# Side-chain edits in a minibinder for a DUF6303 protein

The target was a DUF6303 family protein from Streptomyces.

Target sequence: MTQTVRAGFGWSSEESAWVLYIISPGLEPSELAVSWPEAVAPPSLLERYDVLAELGYAVVQGGPEAWEWSEAADDRGEPFLLAYAVVRPLTDREVTEQAALGPG

Starting binder sequence: SSEAERLLAEARAVLENPDATNDDLFEMFNALTDYFEENRAAMSDEDLARFRRAIAKILRRIIRYLRRNRDKYTRDYRRNR

Predicted structure:
Amino acid sequence: MTQTVRAGFGWSSEESAWVLYIISPGLEPSELAVSWPEAVAPPSLLERYDVLAELGYAVVQGGPEAWEWSEAADDRGEPFLLAYAVVRPLTDREVTEQAALGPG
Amino acid sequence: SSEAERLLAEARAVLENPDATNDDLFEMFNALTDYFEENRAAMSDEDLARFRRAIAKILRRIIRYLRRNRDKYTRDYRRNR
């Protein structure tokens, strides 16, 4: 019954890019990742929310507190930082409202 | 609590399993974050740190898994100027 999903966000050193992923259990991680290959700094909250909406999702709790950052170390002891947010699918009304705000 | 310790032990087992599937990782991630989101106000600083580390490691494993197929599944961000 629950439709809550998670989005992940972090720096990819191999791509030299920030990447946002939808973490959905089940069949389809395809078309669920967007990268910022030209961005050196982390994309803003607004940019992340724009990407989530384009993917069909919204954060469940808004504002900067939506993102839970965590630090860990890999097997070589190198630290890394990743974040997640709790997201949900857009409602039919929200999809309609975004289409109404598109090109005039 | 005993549920928290069980979840952390399961996360360690998944992380140590090189054959863990994408579904195993997603299920573990959802279990950890569900517990964390529902209980973090009552968790000690030590338990918060333990969960954050486990969540980050699982999430990193998921991201690396997805990156193996990134040419098929990753799109570049475009922003209207």

All structures and changes in binding described here were predicted by computation, not measured.

## 1. R53E

Consider R53E, in the binder's third helix. Relative to the starting design, which served as the first template, predicted affinity was neither raised nor lowered. R53 only grazed target E71 and A72, and the glutamate grazed A72 alone. So marginal a contact apparently tolerated charge reversal in this setting. The edit was not kept.

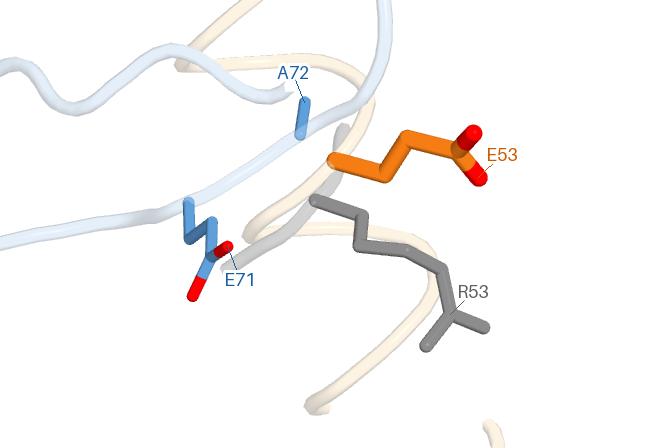
R53E beside target E71 and A72, with the old side chain in gray, the new one in orange and target residues in blue. In every panel, a dashed line is a polar contact in that particular model; a bond that most other predictions lack is treated as absent in the text.

## 2. R52F

With R52F, also in helix 3, the candidate ranked below the template in predicted binding. R52 had formed a salt bridge with target E68, whereas phenylalanine only brushed target W69 and S70. The ring seemingly gained too little packing to replace the charge pair. Binder R60 also switched its salt bridge from target D74 to D75. The template stayed unchanged.

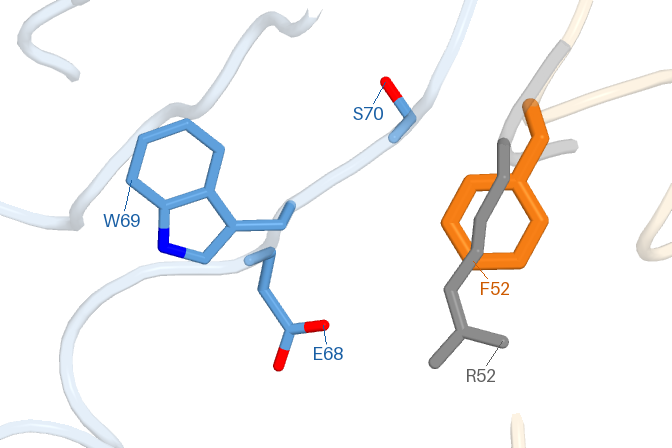
R52F near target E68, W69 and S70.

## 3. R52E

The R52E variant's computed affinity sank below the template's. Glutamate found no stable partner on the target, and its charge would be expected to repel target E68. Binder R60 again moved from target D74 to D75. Two very different replacements had both lost the E68 bridge and fared worse, suggesting that a positive charge suited this position. R52 was retained.

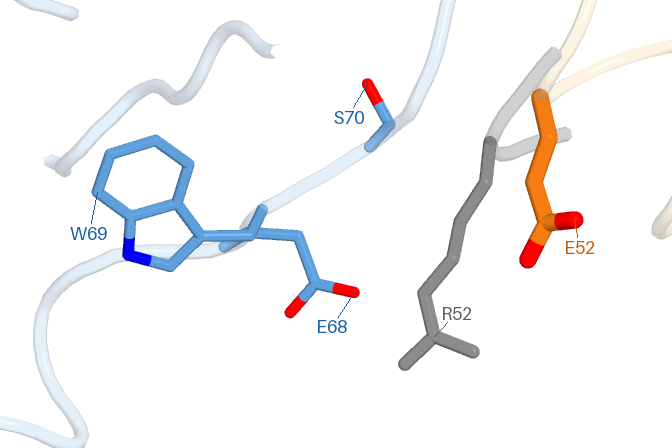
R52E near target E68, W69 and S70.

## 4. T74M

Consider T74M, in the binder's short strand. Relative to the template, predicted affinity was raised. Threonine had rested against target A33 and V34. Methionine kept A33 and traded V34 for target E15 and V19, so its longer nonpolar chain probably covered surface beyond threonine's reach. Elsewhere, binder K72 met target P29, and binder R79 gained a salt bridge with target E47. This candidate became the template.

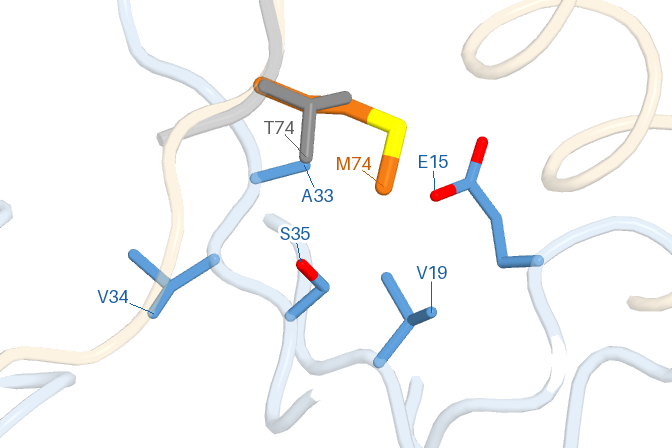
T74M among target E15, V19, A33, V34 and S35.

## 5. N22L

With N22L, in helix 2, the binder was predicted to rank above the template. Asparagine had made no lasting target contact. Leucine lightly touched target L32, and binder F26 now packed against that residue too. These small additions may have helped, as may leucine's greater tendency to form a helix. The edit was carried forward with T74M.

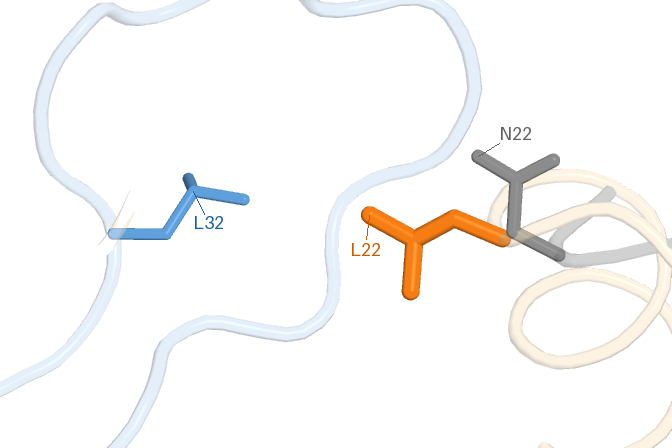
N22L beside target L32.

## 6. R53E

The R53E variant's modelled affinity sank below that of the template, which now carried T74M and N22L. Both side chains merely skimmed target E71 and A72, so local contacts did not explain the drop. Farther away, binder R75 lost its packing against target V34 and its salt bridge with target E54. An edit that had been neutral in one background was unfavorable in another, and R53 stayed.

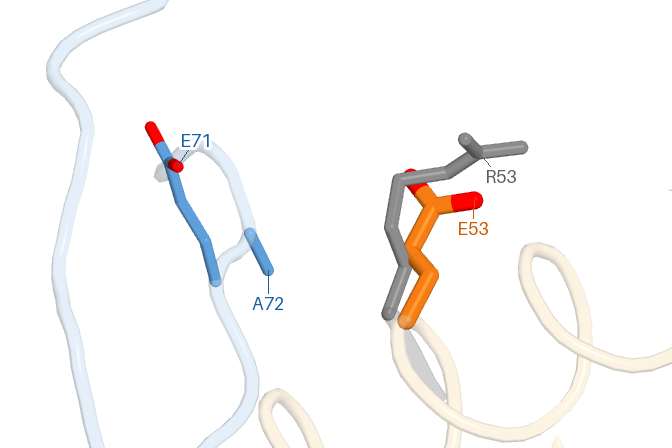
R53E next to target E71 and A72.

## 7. R67F

Consider R67F, near the end of helix 3. Relative to the template, computed affinity was raised. Arginine had formed salt bridges with target E14 and E15. Phenylalanine gave these up and lay against target S12, E15, A17, V19 and S35, while binder M74 also gained contact with S35. Covering this patch of mostly small side chains with a ring was plausibly worth more than the charge pairs, which must compete with water. The edit joined the template.

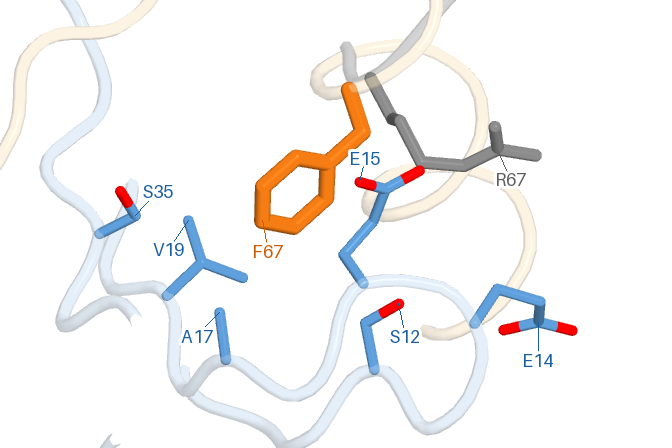
R67F among target S12, E14, E15, A17, V19 and S35.

## 8. L22K

With L22K, the candidate ranked alongside the template in predicted binding. Lysine kept a glancing contact with target L32 and added others with G26 and L27. The position therefore did not seem to need a strictly hydrophobic residue. Lysine and leucine both offer aliphatic carbons and suit a helix better than asparagine, which could explain their equal standing. L22 remained.

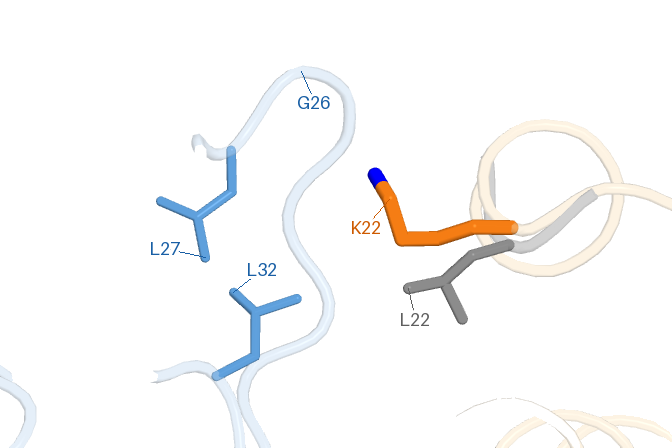
L22K near target G26, L27 and L32.

## 9. L59D

The L59D variant's predicted affinity sank far below the template's. From the middle of helix 3, leucine had packed against target Y21 and L82. Aspartate still touched L82 and formed a hydrogen bond to Y21, but binder I55, I63 and F67 lost contacts with target Y84, V19 and A17, respectively. One hydrogen bond probably could not repay the cost of placing a charge in this nonpolar patch. The edit was dropped.

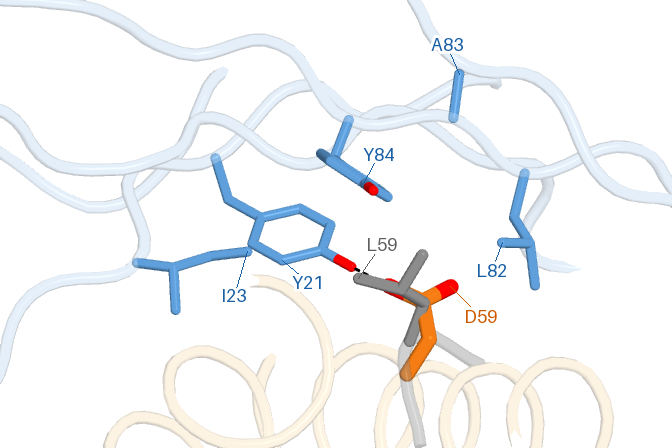
L59D among target Y21, I23, L82, A83 and Y84.

## 10. D76H

Consider D76H, in the binder's strand. Modelled affinity was about the same as the template's. Histidine preserved the packing against target P37 but lost aspartate's hydrogen bond to target S35. Neither that bond nor the negative charge appeared essential, although contacts also shifted elsewhere. The template kept D76.

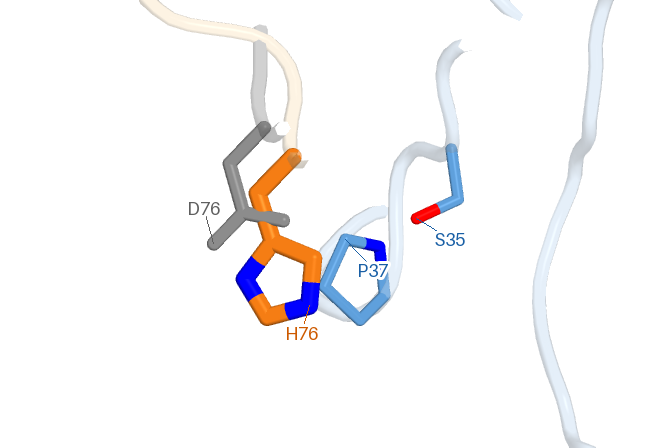
D76H beside target S35 and P37.

## 11. F26D

With F26D, in helix 2, the binder was predicted to rank far below the template. The phenylalanine ring had covered target I23, S24 and P25. The variant could not be placed reliably on the target, so its contacts were unknown. A short, charged side chain was presumably a poor substitute against isoleucine and proline. F26 was retained.

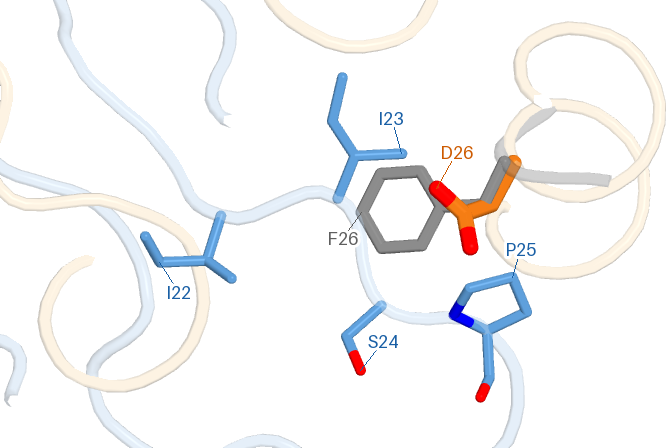
F26D, with the variant laid onto the template's pose, near target I22, I23, S24 and P25.

## 12. D76N

The D76N variant's computed affinity stayed level with the template's. Asparagine, close to aspartate in shape but uncharged, kept both the hydrogen bond to target S35 and the contact with P37. As with histidine, removing the charge seemed to matter little. The edit was not adopted.

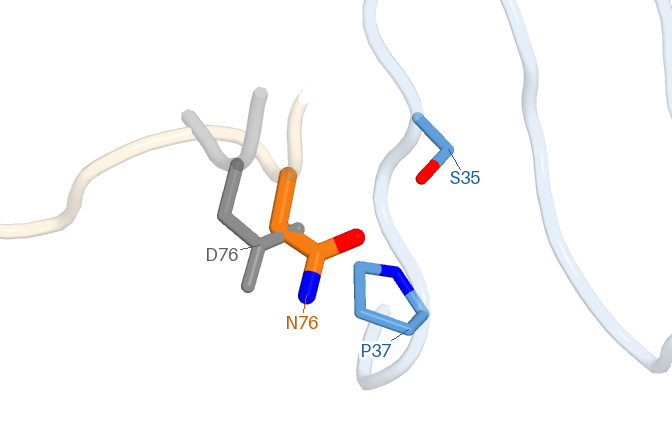
D76N beside target S35 and P37.

## 13. M74Q

Consider M74Q. Relative to the template, predicted affinity was greatly lowered. Methionine had packed against target A33 and S35, whereas glutamine only brushed these and V19. Binder F67 also lost its contact with target S35. Because methionine and glutamine are similar in length, the polar amide was the likely source of the penalty. M74 stayed.

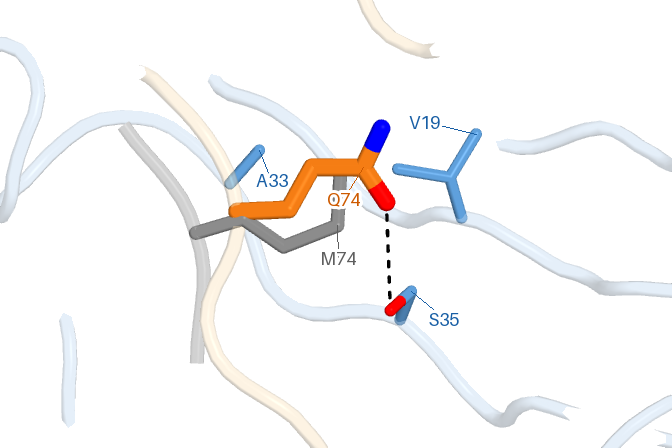
M74Q near target V19, A33 and S35.

## 14. F26H

With F26H, the candidate ranked below the template in modelled binding. Histidine packed against target Y21 and I23 and made hydrogen bonds to Y21 and the backbone of S24, but no longer covered P25. Binder D23 and E27 also lost their contacts with target G26 and P25, respectively. The penalty was smaller than for aspartate, consistent with a polar ring replacing only part of phenylalanine's nonpolar surface. The template was unchanged.

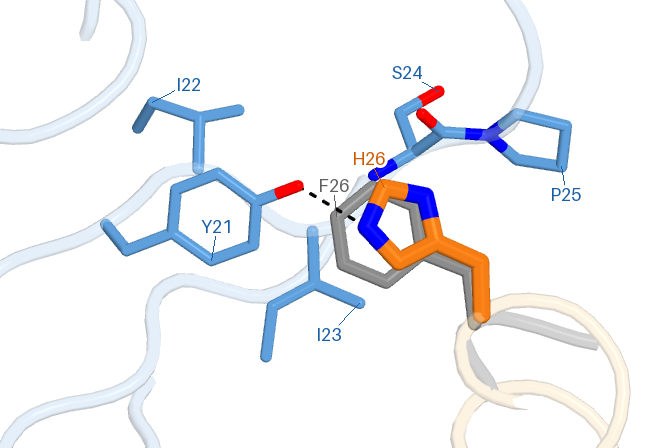
F26H among target Y21, I22, I23, S24 and P25.

## 15. M74L

The M74L variant's predicted affinity stayed level with the template's. Leucine made only light contact with target V19, A33 and S35, just as glutamine had, so these contacts did not explain their different outcomes. Taken with threonine, the variants suggested that the site preferred a fairly large nonpolar side chain. Methionine was kept.

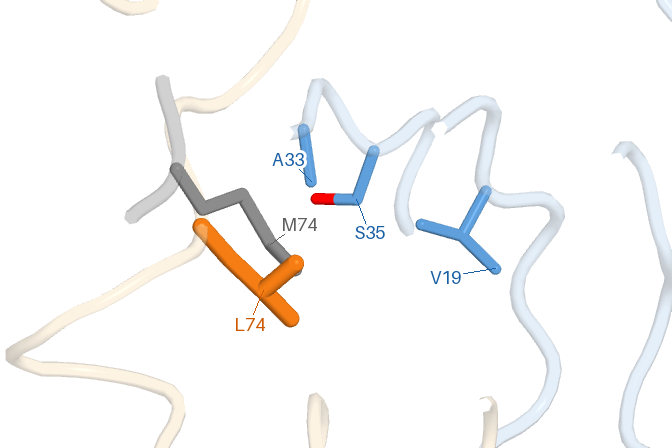
M74L near target V19, A33 and S35.

## 16. Y73F

Consider Y73F, in the loop before the binder's strand. Relative to the template, computed affinity was neither raised nor lowered. Both rings rested against target P29 and L32, and the backbone hydrogen bonds to target L32 and A33 persisted. The tyrosine hydroxyl thus appeared dispensable. Y73 remained in the template.

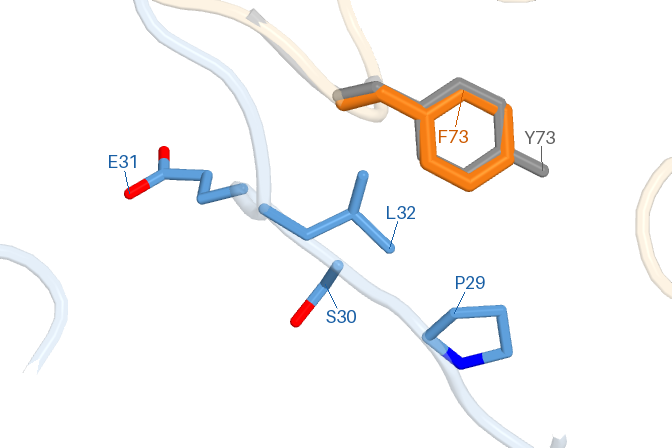
Y73F beside target P29, S30, E31 and L32.

## 17. F36V

With F36V, in helix 2, the binder was predicted to rank alongside the template. F36 had only skimmed target E68 and Y84, and valine made no persistent contact. Binder E37 lost its hydrogen bond to target Y84 without evident cost. Unlike F26, this ring seemed peripheral to the interface. The edit was not carried forward.

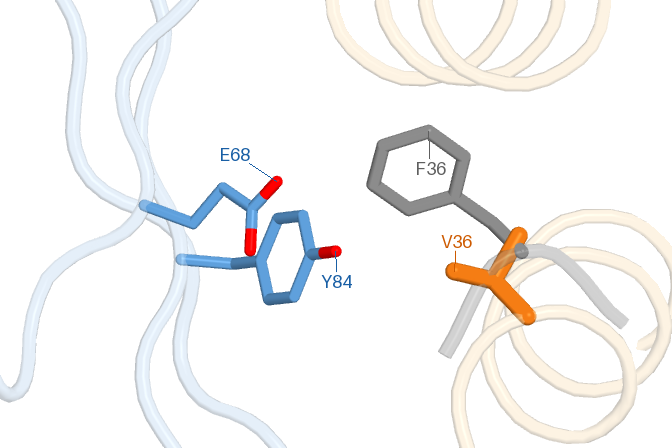
F36V near target E68 and Y84.

## The resulting design and the target's preferences

The best design was candidate 7, which combined N22L, R67F and T74M. It ranked far above the start in predicted binding, and its interface was modelled with confidence.

Final binder sequence: SSEAERLLAEARAVLENPDATLDDLFEMFNALTDYFEENRAAMSDEDLARFRRAIAKILRRIIRYLFRNRDKYMRDYRRNR

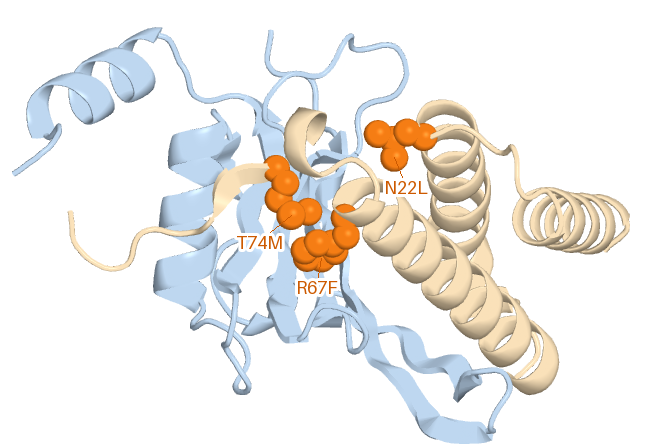
The final complex, with the target in pale blue, the binder in pale orange and the side chains changed by N22L, R67F and T74M as orange spheres.

The predictions favored nonpolar side chains at four binder positions: F26 against target I23 to P25, L59 against target Y21 and L82, F67 over the patch around target A17 and V19, and methionine or leucine at 74 near target A33 and S35. Beside these, the backbone of binder residues 73, 75 and 77 paired with target L32, A33 and S35.

At the binder's margins, the predictions favored leucine or lysine at 22 and keeping arginine at 52 and 53, although neither arginine held a firm contact in the final model. Positions 36, 73 and 76 tolerated the replacements tried. The changes to avoid most were aspartate at 26 or 59 and glutamine at 74, followed by histidine at 26. Where polar replacements at these sites gained hydrogen bonds, the predictions still favored the nonpolar side chain.